Minibinder design against a bacterial PTS sugar transporter subunit IIA

The binder covers a surface of PTS sugar transporter subunit IIA formed by a helix rich in basic and nonpolar side chains, part of another helix, and neighbouring loops. All structures and binding effects here are predicted by computation, and none is measured in a laboratory.

Target sequence: MKIMEILVRDAVILDVEAGTKSGVLEEMAGALAGAVASIDAERLLEVLVEREALQSTGIGEGVAIPHGKLPGLDGLVAGFARSRKGVDFDSIDGQPTELFFLLVVPEHAGGRQHLKALARISRFCRNADFRKKLSEAVGLDEVMAVIEVEDGKF

Starting binder, 93 residues: GKSLADALDDLASAIEEFFGVDSPEKSEERLIEIQKEIFYLMAELAAALFGDDDDEELSEEDKKLADALAEAFDNPEFLKDLLKEIKKIKKSQ

Co-folded model of the target and the binder:
């Protein structure tokens, strides 16, 4: 599957206001809930916090991939957020996180489908040129175009 | 992309190093590097396992591997269980 098929354009955050780990999760959960009627913001925040408590999804190089399973969701949903100032997300390398890919998984779905999405996002984020282009992107259309181009490589 | 066999070998080696199979103490910086490597090696294994597959045509062995990989992404406490599945597959070859 392509990330562009599940990414919610209306929930993209070009510069998060939050300066804390819980704050950025709350802001992203709110944006998705505002754009996707089947998502409850408070419930989504709870599952994201529960997952982060096992081990941070901040994978280093300024990237985090918060994710969680949500009941009542029909299919995979993805969000994107960028922080201009960086957020302490307790990442593996101790660096601030600037790029966030949120993945929301239907609770009834088999583990294999969200594994494909997680793996695909991870491979995008390994590419330093991709991260740089996202950081430098001006406006929503350019953010979406950068992701779409990367999505077409796989 | 990396072949499935190469992806299995690389990931197994990284997990074994992380848990200190030979027990030499490692610096905090090296442990951080290995953790980052494991994350990306898991992503590469997933890519090799699924390829361009749109349905569930995986063998039973590959289904078990995929499930273990998904659990390790969701909870790093399952990295040892993932290693066990990798070793089963390598021995059956």

The binder meets this surface mainly with its second and third helices. Each round makes its swaps on the template, meaning the best design so far. Swapped residues are the binder's, and the partners they touch are the target's.

Round 1. The swaps are A43->H, A70->Q and P76->G. In helix 2, A43 rests on target A119; A70 in helix 3 grazes G111, H114 and L115, and P76 in helix 4 lies against Q55. Predicted binding goes down sharply. H43 adds S122 and R123, Q70 hydrogen-bonds to H114 and G76 to Q55, but binder F39, A46 and A47 lose packing. Histidine may wedge helix 2 away, though no swap is isolated.

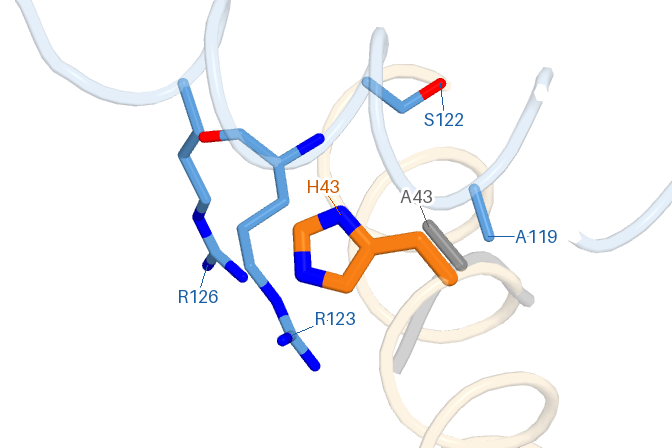
A43->H near A119, S122, R123 and R126, with the old side chain gray, the new one orange and target residues blue. Here and below, any dashes link polar atoms that lie close in one sampled model; the description keeps to bonds found in a majority of the models.

Round 2. Q35->L replaces a helix 2 residue that brushes target Q55 and I92. The computed outcome for engagement is essentially no change. Leucine only skims I92, probably too peripheral a contact for its hydrophobicity to matter.

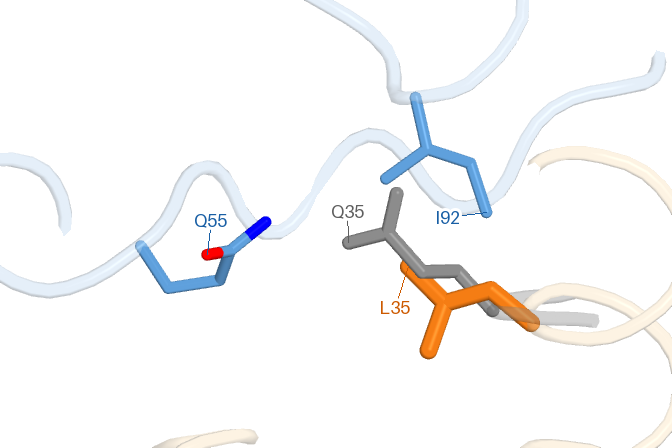
Q35->L beside target Q55 and I92.

Round 3. L69->Y changes a helix 3 leucine lying against target L115. Against the template, it likely loses heavily on binding. Tyrosine keeps that contact, while binder L58 gains R112 and F39 loses I65. The contacts explain little, but a bulky, rigid ring may fit poorly here.

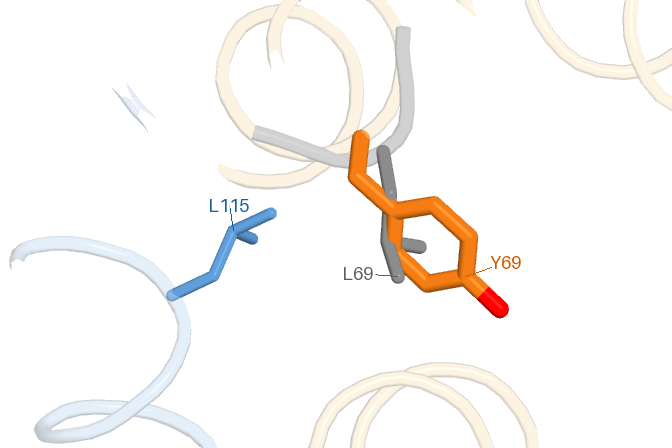
L69->Y beside target L115.

Round 4. A70->S puts a hydroxyl where alanine grazes target G111, H114 and L115. With this swap, the modelled complex stays about as stable as before. Serine hydrogen-bonds to H114, perhaps gaining no more than it pays to shed water.

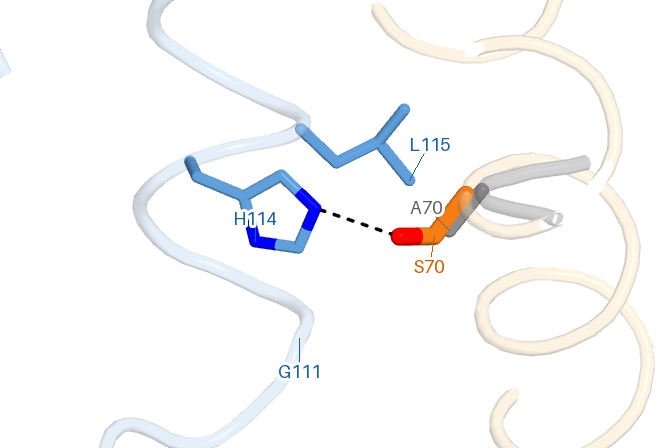
A70->S near target G111, H114 and L115.

Round 5. F73->L alters a helix 3 residue that sits on target L115 and makes a backbone hydrogen bond to R51. The binder bearing it is predicted to engage less tightly than the template. Both contacts survive, though binder A47 loses R123. Leucine probably fills this nonpolar spot less completely than the ring.

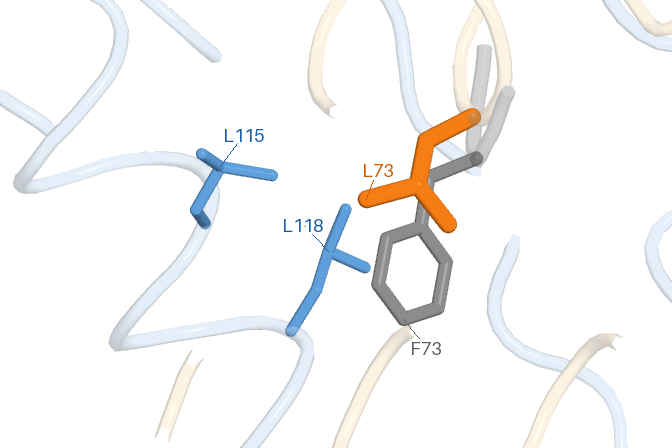
F73->L beside target L115 and L118.

Round 6. Q35->R, A43->E, F50->W and D54->V come together. Q35 brushes target Q55 and I92, A43 rests on A119, F50 ends helix 2 against R112, L115 and K116, and loop residue D54 grazes K116. This variant is expected to bind far worse. No reliable bound arrangement emerges, so its contacts are unknown. Burying glutamate against A119 is one plausible but unproven cause.

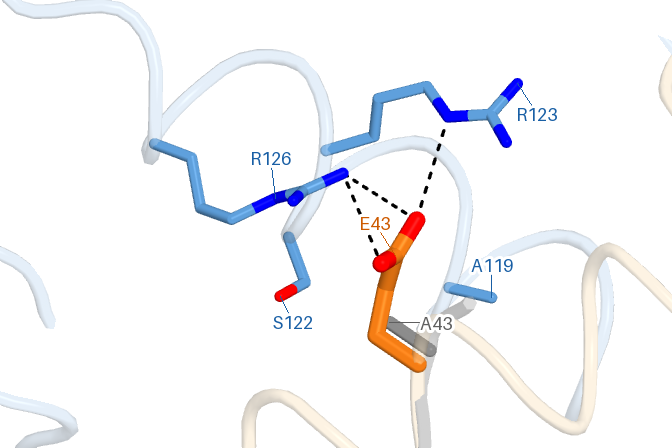
A43->E near target A119, S122, R123 and R126.

Round 7. The swaps are I32->L, K36->R, E56->V and K63->R. In helix 2, I32 and K36 lie against target I92 and D93, and K36 forms salt bridges with E61 and D93. E56 and K63 graze R112. Predicted binding goes down. R63 meets R112 and V56 has no steady partner. L32 scarcely reaches I92, and R36 keeps E61 and bonds to the I59 backbone but loses D93. A looser hold on the I92–D93 loop may be responsible.

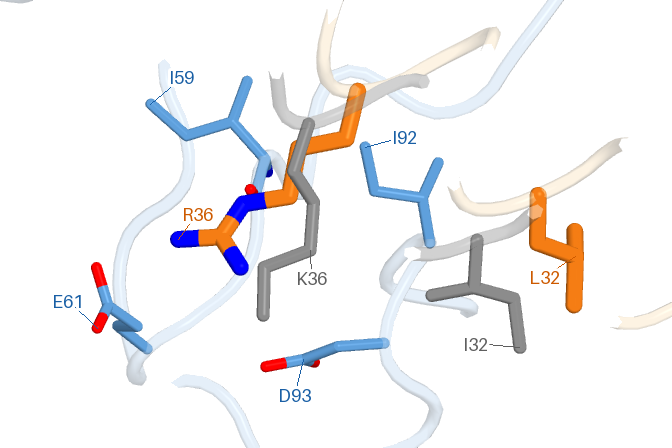
K36->R and I32->L near target I59, E61, I92 and D93.

Round 8. Y40->F, A66->L and D74->Q are combined. Y40 in helix 2 covers target I59 and R126; in helix 3, A66 grazes R112 and L115, and D74 hydrogen-bonds to R51 and H114. The computed outcome for engagement is a loss. F40 adds S122, L66 settles on L115, and Q74 keeps both bonds. These contacts do not explain the decline.

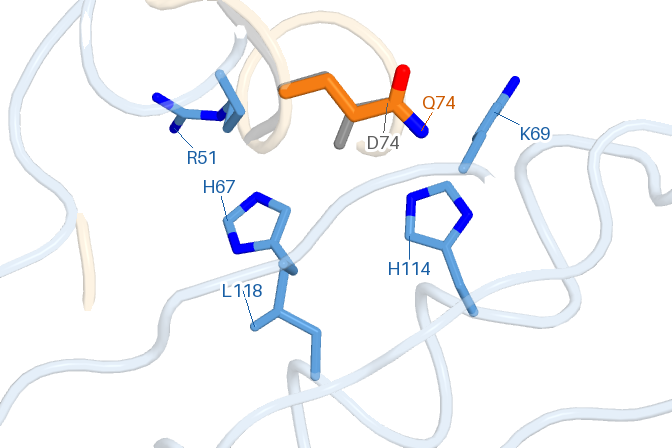
D74->Q near target R51, H67, K69, H114 and L118.

Round 9. Q35->K, F39->T and Y40->F all fall in helix 2. Q35 brushes target Q55 and I92, F39 covers I59, I65 and S122, and Y40 covers I59 and R126. Against the template, the set likely ties on binding. K35 skims I92, T39 keeps only I59 and F40 only R126. New contacts from binder A43 to R123 and D54 to K116 may compensate.

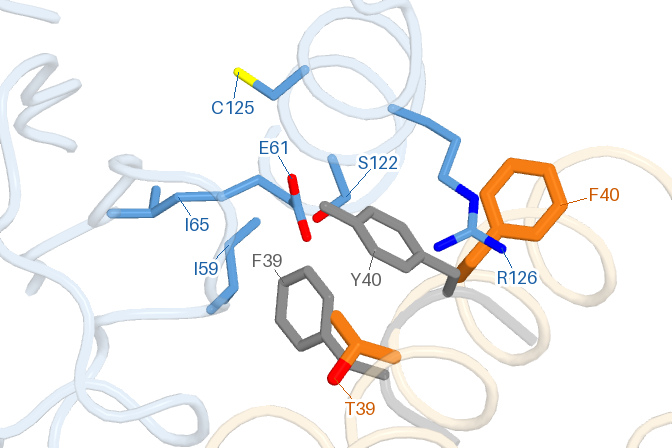
F39->T and Y40->F near target I59, E61, I65, S122, C125 and R126.

Round 10. The swaps are Y40->W, L58->K, D67->M and L69->M. Y40 covers target I59 and R126, loop residue L58 grazes R112, D67 has no steady partner, and L69 meets L115. Owing to this set, the modelled complex weakens. W40 adds S122 and the other swapped positions keep their contact patterns, but binder F39 loses I65 and F50 loses R112. Tryptophan might shift helix 2, though the cause is unresolved.

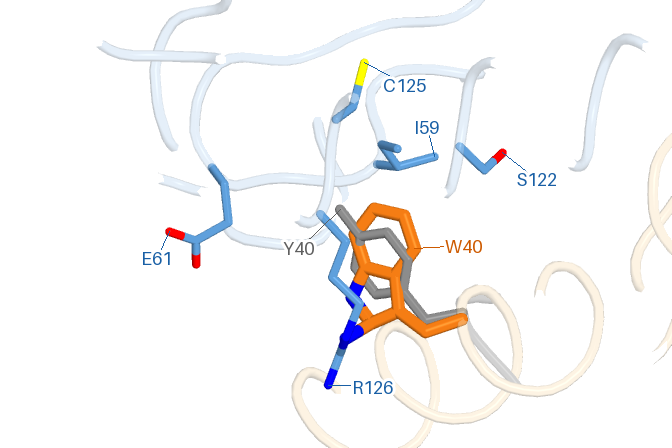
Y40->W near target I59, E61, S122, C125 and R126.

Round 11. D54->Q removes a loop charge that grazes target K116. The binder bearing it is predicted to engage about as tightly as the template. Q54 finds no steady partner, while binder D55 forms a salt bridge with K116. Neighbouring acids in this loop seem able to cover for one another.

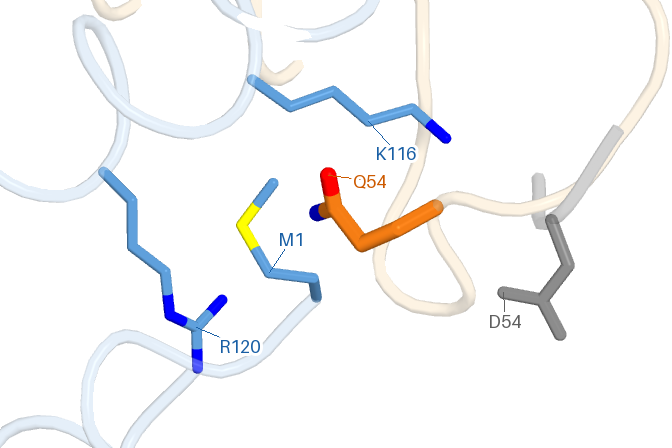
D54->Q near target M1, K116 and R120, with the old binder overlaid on the new pose.

Round 12. A47->L, A70->D and D74->Q come together. A47 in helix 2 touches target R123, A70 grazes G111, H114 and L115, and D74 hydrogen-bonds to R51 and H114. This variant is expected to bind better, and it becomes the template. L47 spreads over A119, R123 and F154. D70 forms a salt bridge with target K69, hydrogen-bonds to H114 and leans on L115, while Q74 keeps only R51. Wider nonpolar cover and the new charge pair may both help.

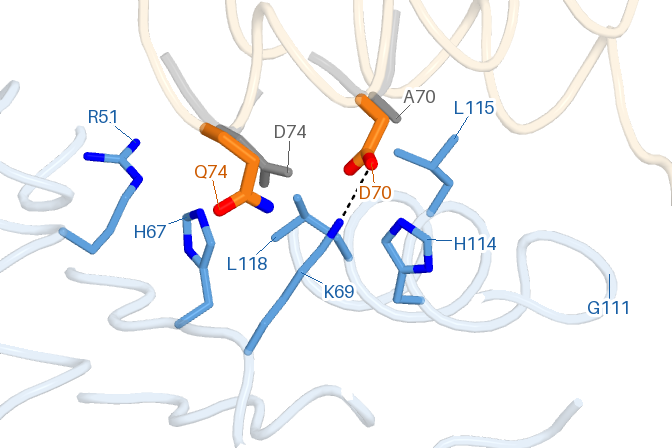
D74->Q and A70->D near target R51, H67, K69, G111, H114, L115 and L118.

Round 13. A46->W enlarges a helix 2 residue that now only grazes target L115 and A119. Predicted binding goes down steeply. Tryptophan takes up R112, L115 and K116, exactly the partners that binder F50 loses. The indole appears to displace its neighbour one helical turn away.

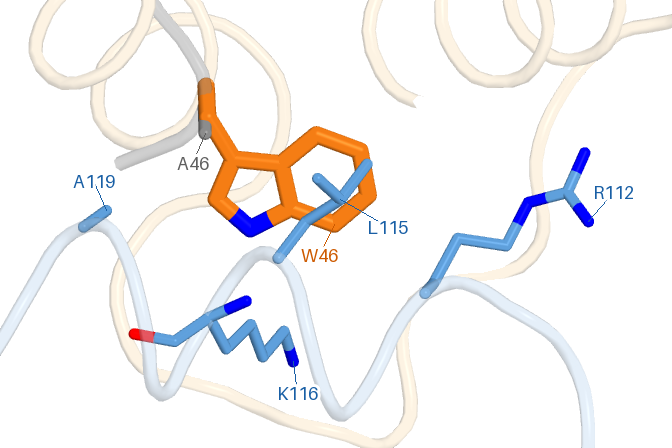
A46->W near target R112, L115, K116 and A119.

Round 14. A46->V changes the same alanine beside target L115 and A119. The computed outcome for engagement is an improvement, and the swap is carried forward. Valine nestles against both, while binder F50 gives up only L115. The gap seems to suit a small branched side chain, with too little room for tryptophan.

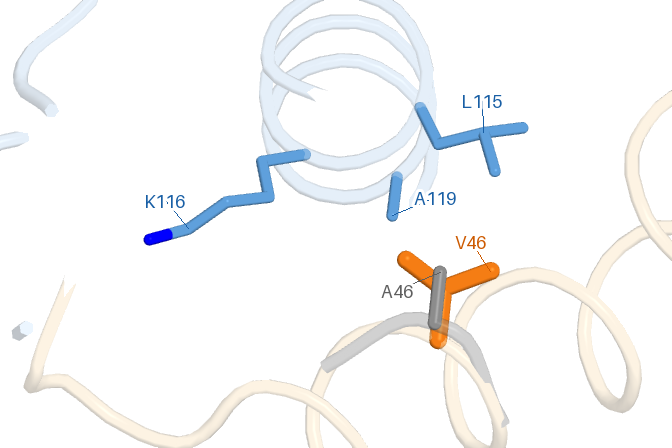
A46->V near target L115, K116 and A119.

Round 15. The swaps are Q35->K, F39->I and D54->E. Q35 now rests on target I92, F39 covers I59 and S122, and D54 forms a salt bridge with K116. Against the template, they likely tie on binding. K35 loosens and I39 keeps only I59. E54 hydrogen-bonds with M1 and K116 but approaches the like charge of E5, while binder E37 pairs with R126. Gains and losses plausibly cancel.

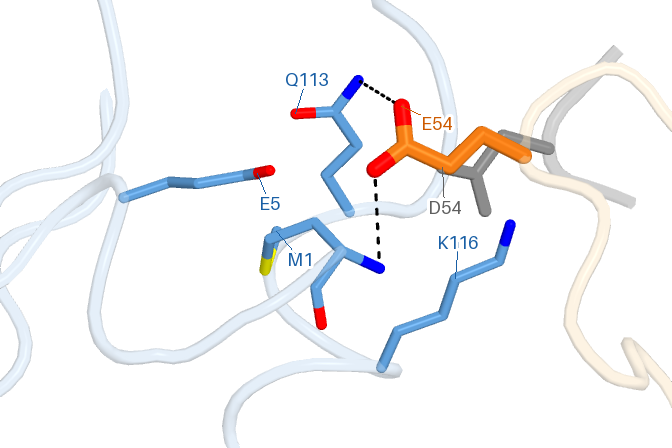
D54->E near target M1, E5, Q113 and K116.

Round 16. Y40->F, F50->M, P76->M and F78->N are combined. Y40 covers target I59, S122 and R126, F50 lies on R112 and K116, P76 meets Q55, and F78 in helix 4 has no steady partner. Owing to these swaps, the modelled complex strengthens, and all join the template. F40 and M50 keep their partners, N78 stays clear, M76 adds a backbone hydrogen bond to Q55, and binder K63 reaches R112. Flexible methionines may fit better, but no swap can be credited alone.

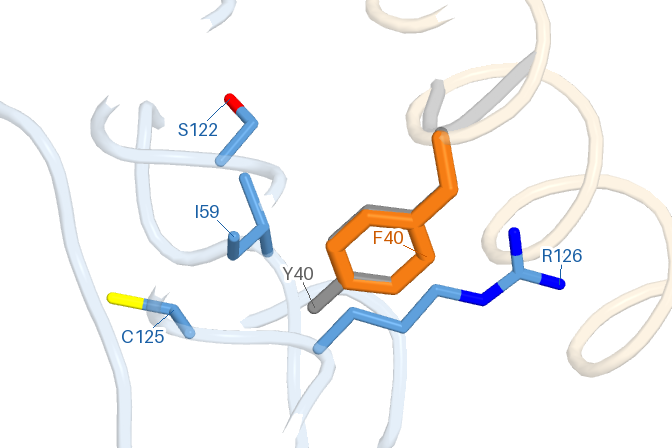
Y40->F near target I59, S122, C125 and R126.

Round 17. L4->P in helix 1, S23->G in a loop and L69->I change residues with no steady target contact in this template. The binder bearing them is predicted to engage about as tightly as before. I69 grazes L115, P4 and G23 stay clear, and binder I32 loses I92. The swaps probably leave the core interface largely alone.

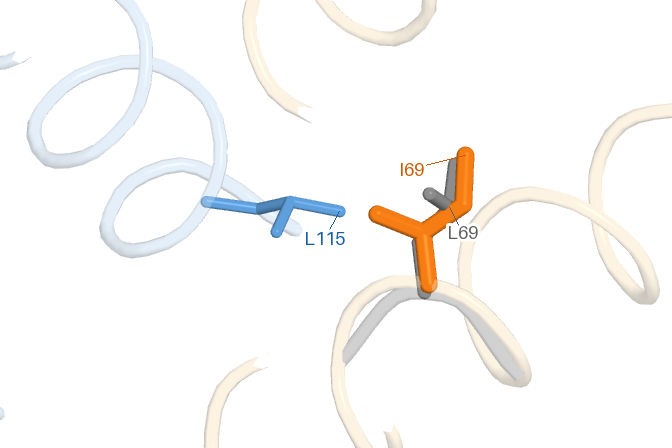
L69->I beside target L115.

Round 18. The swaps are I32->L, A43->M and A66->K. I32 lies against target I92 and D93, A43 rests on A119, and A66 grazes R112 and L115. This variant is expected to bind far worse. L32 again scarcely reaches I92, M43 extends to L118 and S122, and K66 meets R112. Binder D53, K63 and D70 lose contacts. Crowding at 43 and repulsion between K66 and R112 are both plausible.

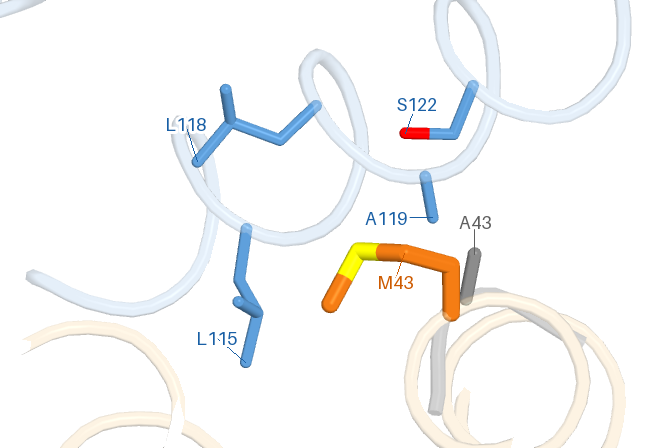
A43->M near target L115, L118, A119 and S122.

The best design overall comes from round 16 and carries Y40->F, A46->V, A47->L, F50->M, A70->D, D74->Q, P76->M and F78->N. It is predicted to bind far better than the start, with a confidently modelled interface.

Final binder: GKSLADALDDLASAIEEFFGVDSPEKSEERLIEIQKEIFFLMAELVLALMGDDDDEELSEEDKKLADALDEAFQNMENLKDLLKEIKKIKKSQ

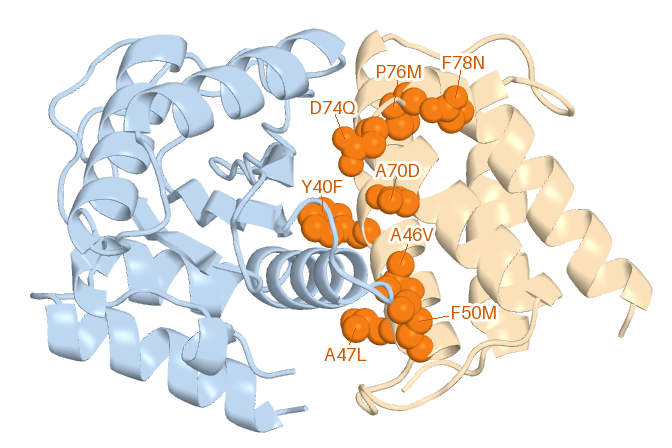
The final complex, with the target pale blue, the binder pale orange and side chains that differ from the start as orange spheres.

The predictions favor a binder that fits nonpolar side chains of the appropriate size along target L115, L118 and A119: alanine at 43, valine at 46 and phenylalanine at 73. Leucine at 47 reaches F154, and phenylalanines at 39 and 40 cover I59, though 39 appears to tolerate smaller residues. Around this core, the favored design places I32 and K36 against the target's acidic loops, D70 by H114, Q74 by R51, M76 by Q55, and M50 along R112 and K116. Binder acids at 44, 52, 54 and 67 meet target R123, R120, K116 and R112. Most of these choices are never tested singly.

The predictions argue most directly against tryptophan at 46, tyrosine at 69 and leucine at 73. Larger residues at 43, leucine at 32 and larger residues at 66 also look worth avoiding, although they appear only alongside other swaps.